The target is a LytTR family transcriptional regulator from Eubacteriales, and the sequence used here may be just one domain of it.

Target sequence: MELTMENVVQYTEYMFREYYHLNTEPFFSVLDTDVMWIGPGNIFVFGKIALKSYFKDGFIMPRIDMENIEFYPLQAGRDSCIVVGRFSAHTGQDTDKVAAAYQRVTVHFRQSGKNKIVKITHLHVSNEWNELMEDEVFPVRVSVQTYRYVQKLVAESSVKKRHKKIELCNDTGLQYIDSDMVVYMEAIGKHTVVHFVDKSVTIKRIIGEVAPLCPENFCRPHRGYLVNCEFISSVERCHITMVTGMIIPIPEKRYSEVREQIVEIMQSV

The site was a broad, largely hydrophobic surface. On the target, a helix bearing Thr146, Tyr147 and Val150 formed one side, a loop bearing Phe59, Ile60 and Met61 formed another, and several strands lay between them. The starting design, an 80-residue minibinder, met this surface with three helices and a trailing loop.

Starting sequence: GEGEEITDEEMEILEEIKREVFEVAVSGSLDDLLALMLKIQRLINESKNKKFKDVLRKILEILSFYYFVNTLSLTFSSNQ

Co-folded model of the target and the binder:
């Protein structure tokens, strides 16, 4: 596609689609020598040559899919146009939506000279900021789904580390819970609620009956809670923070004991 | 048959990398993310264990996505 002042919106979509398919030529071919590139984080680059120094070779990339693509022209004139837009990008195929980003862009196009050559003189890219309470991906915060994926890869690599299913016998049959997928459990009335990353299951058992059935990577920091230590984000006086953001209380008198148990469990590799 | 099993030493490295991924997720540092990616790439290049390398490659792919969307600066690698 050849860049013109009449197609700057279409060209913007084209060059970002190519970029996320790891073809940077549509982008680099239209940069002004003195382009200003402002990116996420601390990226502030003046000049096409300096910009090329940011490209890292040798890294592999997953398949990336783009969705919700919107681009709009602003201040369209004879010799310049600003294009603004947004889109989402996420991992696809085998790693479908394990990781995602939501981007906003501003691109300044200018034509000059007798031949009306169009170049990009300025580009600004930012990532959307959400309330960082649970599953967040920016500014490189990895979602719970992403961390769970990494943890699964590591666990599957160990013959010794396969955790058993928790077997529960009730008056109507047997129920199996995959302990590797449990973040924590809590007592609610005479039942136990098992919290996975993306769902919860209620067991018609008191938590005291479930506790002895859990593998050695579980800790009971409070009478009403069982935690999978592999999903702990931090341990502080009076509480444990899970990777999901959930706060689990620790009675003050038990803090030293519970902290020691968690450290010992996390060291048994 | 099957490839070489992941050794106890290699499992210790994978557990360390898992912890480092968590730390990068909490810190949000692009410098720390890049440092971890370079560490993983070095481990892939130095290892002859296919199973170990394959786990590292899958982790590196996800980290590369995060670095790419925050910098728009990664290029495609053909040496996978």
């Amino acid at each position: 596609m050849e860049l013109t002042m009449e197609n700057v919106v279409q060209y913007t979509e084209y060059m970002f689609r190519e970029y996320y398919h790891l073809n940077t030529e549509p982008f680099f071919s239209v940069l002004d020598t003195d382009v200003m590139w402002i990116g996420p984080g601390n990226i502030f680059v003046f000049g096409k040559i300096a910009l090329k120094s940011y490209f890292k070779d040798g890294f592999i990339m997953p398949r990336i899919d783009m969705e919700n693509i919107e681009f709009y022209p602003l201040q369209a004139g004879r010799d310049s146009c600003i294009v603004v837009g947004r889109f989402s990008a996420h991992t696809g195929q085998d790693t479908d939506k394990v990781a995602a980003a939501y981007q906003r862009v501003t691109v300044h196009f200018r034509q000059s000279g007798k031949n009306k050559i169009v170049k990009i003189t300025h580009l600004h890219v930012s990532n959307e900021w959400n309330e960082l309470m649970e599953d967040e991906v920016f500014p490189v915060r990895v979602s719970v789904q992403t961390y769970r994926y990494v943890q699964k890869l590591v666990a599957e690599s160990s013959v010794k580390k396969r955790h058993k299913k928790i077997e529960l016998c009730n008056d109507t049959g047997l129920q199996y819970i995959d302990s590797d997928m449990v973040v924590y459990m809590e007592a609610i009335g005479k039942h136990t609620v098992v919290h996975f990353v993306d769902k919860s299951v209620t067991i018609k058992r008191i938590i005291g009956e479930v506790a002895p059935l859990c593998p050695e990577n579980f800790c009971r920091p409070h009478r009403g809670y069982l935690v999978n230590c592999e999903f702990i984000s931090s341990v502080e006086r009076c509480h444990i923070t899970m990777v999901t953001g959930m706060i689990i209380p620790i009675p003050e008198k038990r803090y030293s004991e519970v902290r020691e148990q968690i450290v010992e469990i996390m060291q048994s590799v | 048959g099957e490839g070489e099993e992941i050794t106890d030493e290699e499992m210790e490295i994978l557990e360390e990398i898992k912890r480092e991924v968590f730390e990068v997720a909490v810190s949000g540092s692009l410098d720390d993310l890049l440092a971890l990616m370079l560490k993983i790439q070095r481990l892939i290049n130095e290892s002859k264990n296919k199973k170990f390398k394959d786990v590292l490659r899958k982790i590196l792919e996800i980290l590369s996505f995060y670095y790419f969307v925050n910098t728009l600066s990664l290029t495609f690698s053909s040496n996978q």

All structures and outcomes here were computed from models of the interface, and none was measured. Each candidate was made from the best design so far, called the baseline, and compared with it. Changes always refer to the binder.

The first candidate carried A25Q and R57E. Ala25, in the binder's first helix, rested on the target's Val142, while Arg57, in the third helix, only grazed the target's Ile60. Predicted binding was essentially unchanged, and the baseline stayed. The new side chains kept the same partners, which suggests that neither the longer reach nor the reversed charge found anything useful.

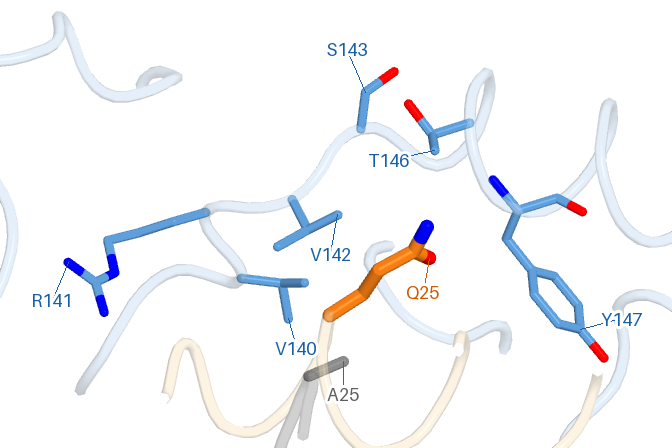
A25Q near the target's Val142, Ser143 and Tyr147, with the old side chain in gray, the new one in orange and target residues in blue. The close-ups each come from a single predicted structure, whose polar contacts are dashed; the description keeps to bonds found in a majority of the models.

Next came Y66Q on its own. Tyr66, in the binder's third helix, lay against the target's Ala99, Val142 and Thr146 and hydrogen-bonded to the threonine. Predicted binding was greatly improved, and this became the baseline. Gln66 kept the contacts with Val142 and Thr146 and formed a hydrogen bond to the backbone of the target's Ser143. Nearby, the binder's Val24 reached Val142, and its Asn70 bonded to the backbone of the target's Arg141. A slimmer polar side chain probably let this part of the interface settle more closely.

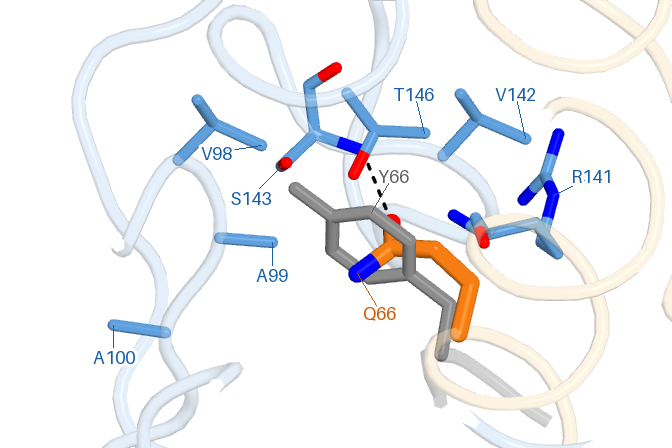
Y66Q beside the target's Val142, Ser143 and Thr146.

The third candidate combined F65L, Q66M and L72N. The binder's Phe65 sat among the target's Pro62, Ile64, Ala89, Thr91, Ala99 and Ala100, and Gln66 held its bond to Ser143. Leu72, in the trailing loop, touched the target's Tyr20, Trp37, Pro40 and Val125, with a backbone hydrogen bond to Tyr19. This design came out far behind in the prediction and was dropped. The binder shifted, Leu65 covered only part of the pocket, and the hydrogen bonds at positions 66 and 72 disappeared. Any of these losses could have contributed.

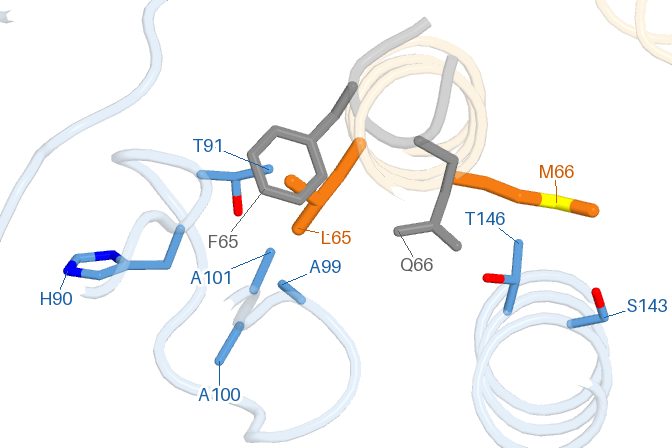
F65L and Q66M near the target's Thr91, Ala99, Ala100, Ser143 and Thr146.

M37L, E61L and L74Q were tried together. Met37, in the binder's second helix, leaned on the target's Phe59, and Glu61, in the third, lay along the target's Ile60, Met61 and Pro62. Leu74, in the loop, just brushed the target's Phe55 and Lys56. The predicted effect was neutral, so the changes were not kept. Gln74 gained a hydrogen bond to the backbone of the target's Tyr19, but Leu37 lost steady contact, and Leu61 traded Ile60 and Met61 for the target's Thr95. Gains and losses may have cancelled.

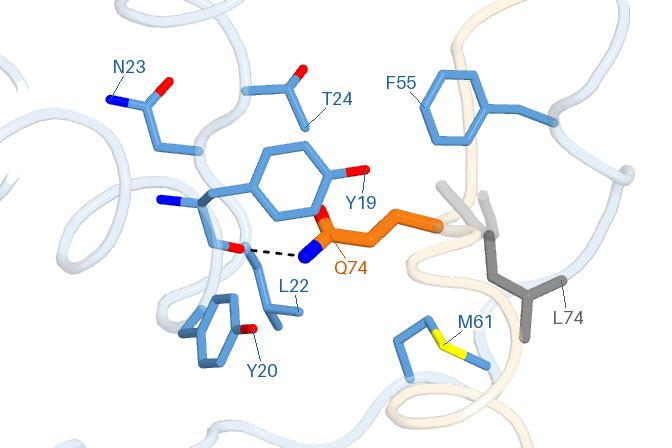
L74Q beside the target's Tyr19, Leu22 and Phe55.

Another candidate brought in L33K, V55W and F76Y. The binder's Leu33, in the second helix, skimmed the target's Arg141 and Val142, and its Val55, in the third, skimmed Leu153 and Ser157. Phe76, in the loop, rested on the target's Leu22 and Met61. Predicted binding was sharply reduced, and the baseline held. No reliable bound arrangement emerged, so contacts cannot explain the result. A charge or a bulky ring may have disturbed the packing of the binder's own helices.

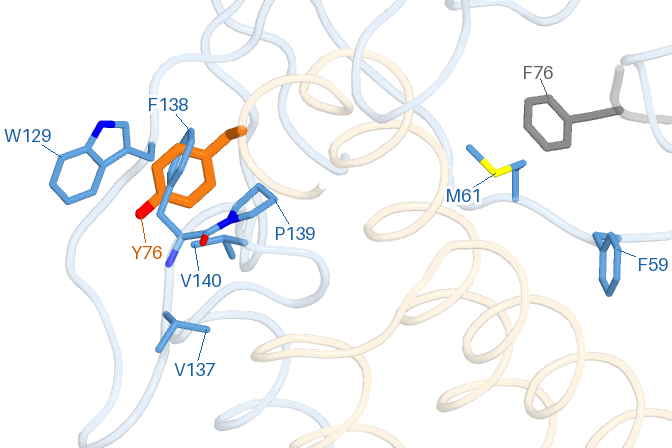
F76Y, with the variant laid onto the baseline's pose, near the target's Phe59, Met61, Trp129 and Phe138.

Then came A25L, S73F and F76Q. The binder's Ala25 touched only the target's Val142, its loop residue Ser73 touched only Tyr54, and Phe76 still lay on Leu22 and Met61. The candidate came out ahead in the prediction, and all three changes were carried forward. Phe73 spread across the target's Trp37, Ile43, Leu51, Tyr54 and Phe55, and its backbone paired with that of Lys56. Leu25 reached the target's Phe138, Ser143, Thr146 and Tyr147, while Gln76 made a backbone hydrogen bond with Leu22. Covering more hydrophobic surface is a plausible reason, though no one change can take the credit.

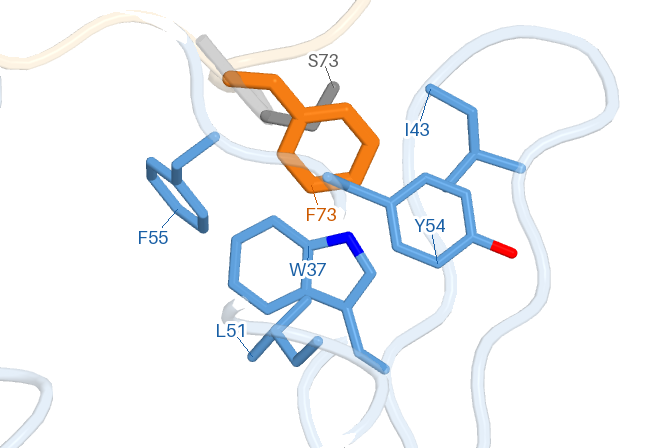
S73F among the target's Trp37, Ile43, Leu51, Tyr54 and Phe55.

F65N and F73I altered two of the binder's aromatic residues. Phe65 occupied the pocket around the target's Pro62, Ile64 and Ala99, and Phe73 covered the patch around Trp37 and Tyr54. The predicted effect was strongly negative, and both phenylalanines stayed. The binder moved, with Asn65 now bonding to the target's Asn127 and Ile73 touching only Ile43. The second helix also lost contacts with the target's Phe59. The two rings had probably helped hold the whole binder in position.

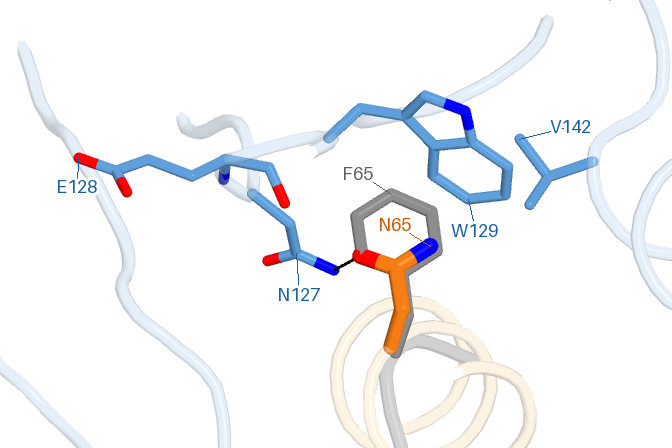
F65N, with the old binder laid onto the new pose, near the target's Asn127 and Trp129.

The eighth candidate had I62N, Q66A and T75W. Ile62, in the binder's third helix, pressed on the target's Thr146 and Tyr149, and Gln66 hydrogen-bonded to Ser143 and Thr146. Thr75, in the loop, touched the target's Phe55 and paired with the backbone of Lys56. Predicted binding fell a long way, and the set was discarded. Asn62 kept only Tyr149, and Ala66 hardly reached the target. Trp75 found the target's Tyr19 and Phe59 but lost the backbone pairing. The added ring apparently could not make up for the lost packing and hydrogen bonds.

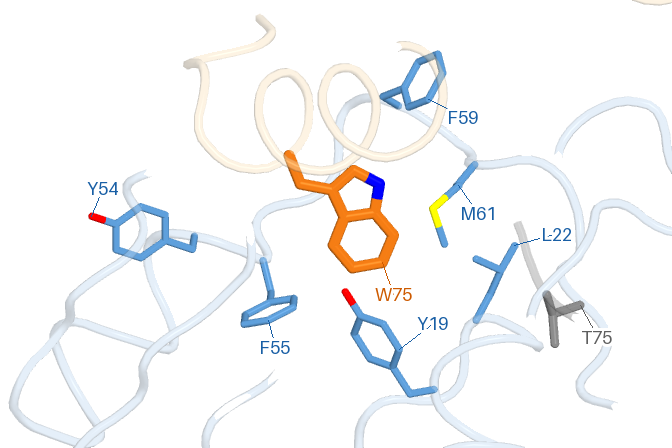
T75W, with the old binder laid onto the new pose, near the target's Tyr19, Phe55 and Phe59.

Q66N and L72G both shortened side chains. The binder's Gln66 touched the target's Val142 and bonded to Ser143 and Thr146. Leu72 lay against the target's Tyr19, Trp37 and Val125, with a backbone bond to Tyr19. Predicted binding was improved, making this the new baseline. Asn66 kept the bond to Thr146, and Gly72 kept the one to Tyr19. With less side-chain contact than before, the interface offers no direct explanation. Glycine may have eased the loop's turn, or asparagine may have fitted better, but the two were not separated.

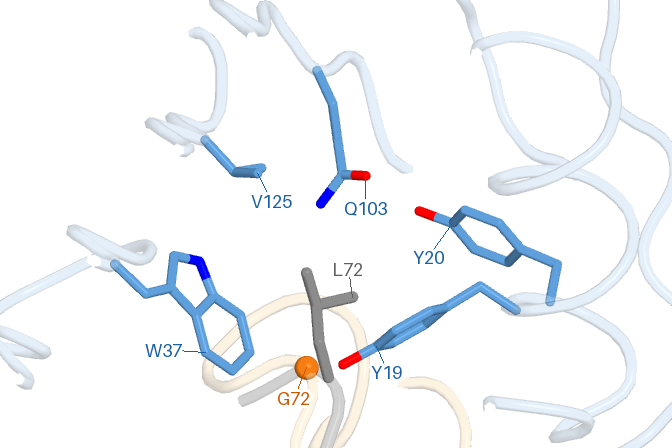
L72G near the target's Tyr19, Trp37 and Val125.

N66Y and F73S restored two starting residues. The binder's Asn66 had its bond to the target's Thr146, and Phe73 filled the patch around Trp37. This candidate came out behind in the prediction and was set aside. Tyr66 lay on the target's Val142, Ser143 and Thr146 and bonded to Ser143, while Ser73 touched only Tyr54. Crowding at one position and lost hydrophobic cover at the other were both possible causes.

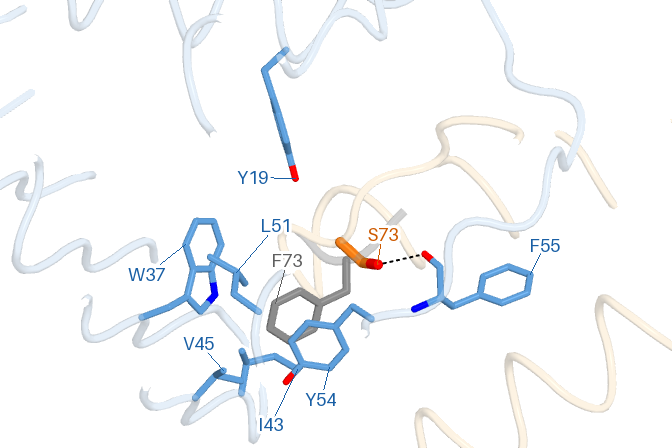
F73S near the target's Trp37, Ile43, Tyr54 and Phe55.

N70D was a single change in the binder's third helix, where Asn70 hydrogen-bonded to the backbone of the target's Val140 and rested against Arg141. The predicted effect was large and negative, so asparagine remained. Asp70 formed a salt bridge with Arg141 but lost the Val140 bond, and the binder's loop lost bonds to the target's Lys56 and Leu22. Asparagine can donate a hydrogen bond to a backbone carbonyl, whereas charged aspartate cannot and is costly to shield from water. That probably outweighed the salt bridge.

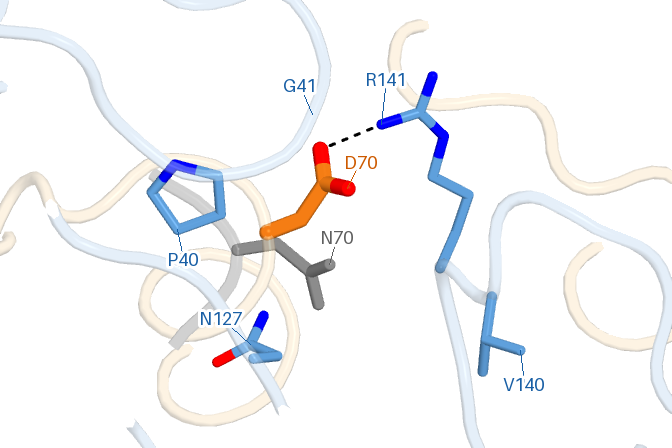
N70D beside the target's Val140 and Arg141.

Q41L was paired with I62E. Gln41, in the binder's second helix, touched the target's Phe59, and Ile62 nestled against the target's Val98, Thr146 and Tyr149. The pair came out well behind in the prediction, by a large margin, and was not kept. The model gave no trustworthy placement for the binder. A charge on that mostly nonpolar surface is a reasonable suspect, although Q41L cannot be ruled out.

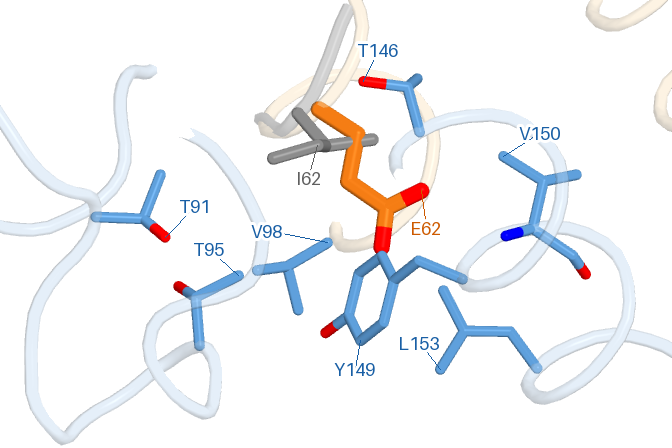
I62E, with the variant laid onto the baseline's pose, near the target's Val98, Thr146 and Tyr149.

Another pair was Q41N and T75I. The binder's Gln41 lay on the target's Phe59, while Thr75 touched Phe55 and hydrogen-bonded to the backbones of the target's Leu22 and Lys56. Predicted binding was greatly reduced, leaving the baseline in place. Asn41 kept Phe59 and added a bond to the backbone of the target's Gly58. Ile75 lay against the target's Lys56, Phe59 and Met61 with neither hydrogen bond. Isoleucine lacks threonine's hydroxyl, so a loosened loop seems the likelier cause, though the change was not isolated.

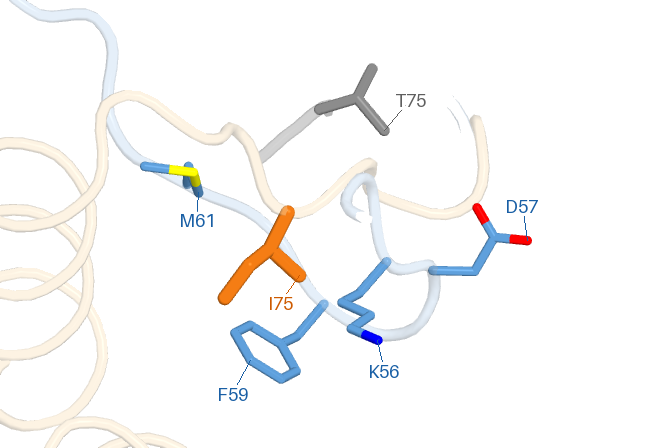
T75I, with the old binder laid onto the new pose, near the target's Lys56, Phe59 and Met61.

N66Y was then tried alone, replacing the binder's asparagine that bonded to the target's Thr146. The predicted effect was negative, and Asn66 stayed. Tyrosine again made more contacts and bonded to the target's Ser143, but the binder's Val21 lost touch with Tyr147. As with Y66Q, this suggests that the ring hindered close packing nearby. It also meant that the earlier setback with F73S could not be pinned on the serine.

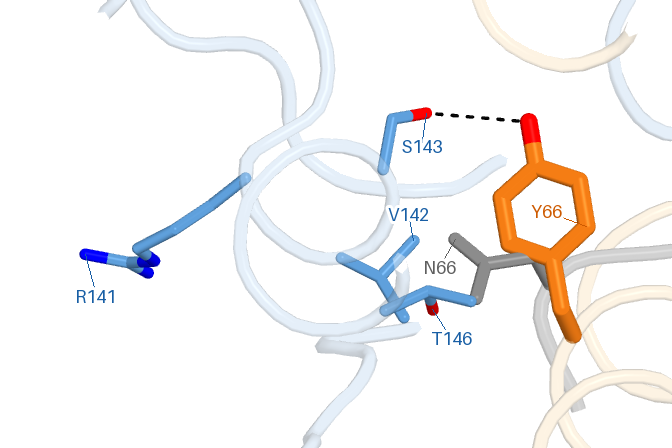
N66Y beside the target's Val142, Ser143 and Thr146.

F65D changed the binder residue enclosed by the target's Met61, Pro62, Ile64, Thr91, Ala99 and Ala100. Predicted binding was severely reduced, and the change was rejected. No dependable complex was modelled. Aspartate would leave much of this hydrophobic pocket empty and put a charge in it, which probably explains the loss.

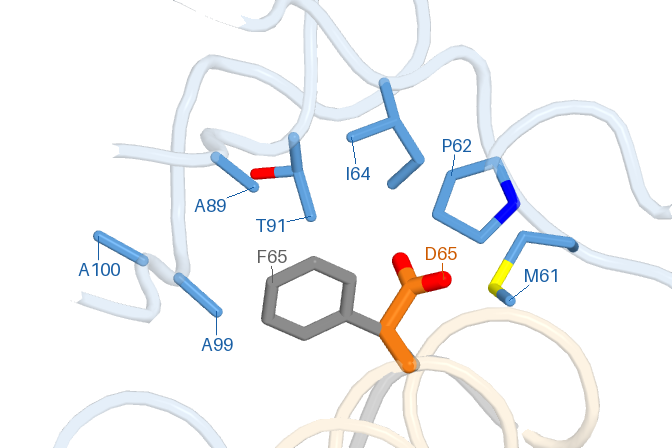
F65D, with the variant laid onto the baseline's pose, among the target's Met61, Pro62, Ile64 and Ala99.

The best design overall was the ninth candidate, which differed from the start by A25L, Y66N, L72G, S73F and F76Q. Its interface was modelled with confidence, and it came out far ahead of the starting design in the prediction.

Final sequence: GEGEEITDEEMEILEEIKREVFEVLVSGSLDDLLALMLKIQRLINESKNKKFKDVLRKILEILSFNYFVNTGFLTQSSNQ

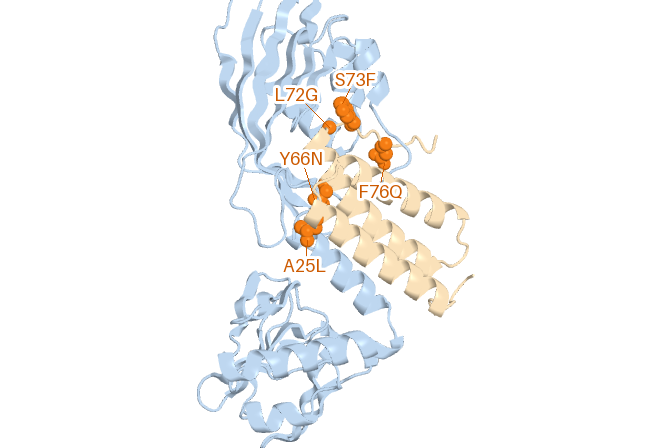
The final complex, with the target in pale blue, the binder in pale orange and the side chains that differ from the start as orange spheres.

For this target, the predictions favored hydrophobic anchors supported by neutral hydrogen-bonding groups. The clearest preferences were in the binder's third helix: phenylalanine at 65 for the pocket around the target's Pro62 and Ala99, glutamine or asparagine at 66 beside Thr146, and asparagine at 70 for the backbone of Val140. Hydrophobic residues in the binder's first two helices covered the target's Tyr147, Val150, Val154 and Phe59.

With less certainty, because they were only changed in combination, the predictions also favored the binder's Leu25 and Ile62 against the target's helix, Phe73 on the patch around Trp37, and a loop with Gly72, Thr75 and Gln76 bonding to the target's backbone. They argued against aspartate at 65 or 70 and tyrosine at 66, and more tentatively against polar residues at 62 and hydrophobic ones at 75. An extra contact or salt bridge was not favored when it came at the cost of neighbouring packing or hydrogen bonds.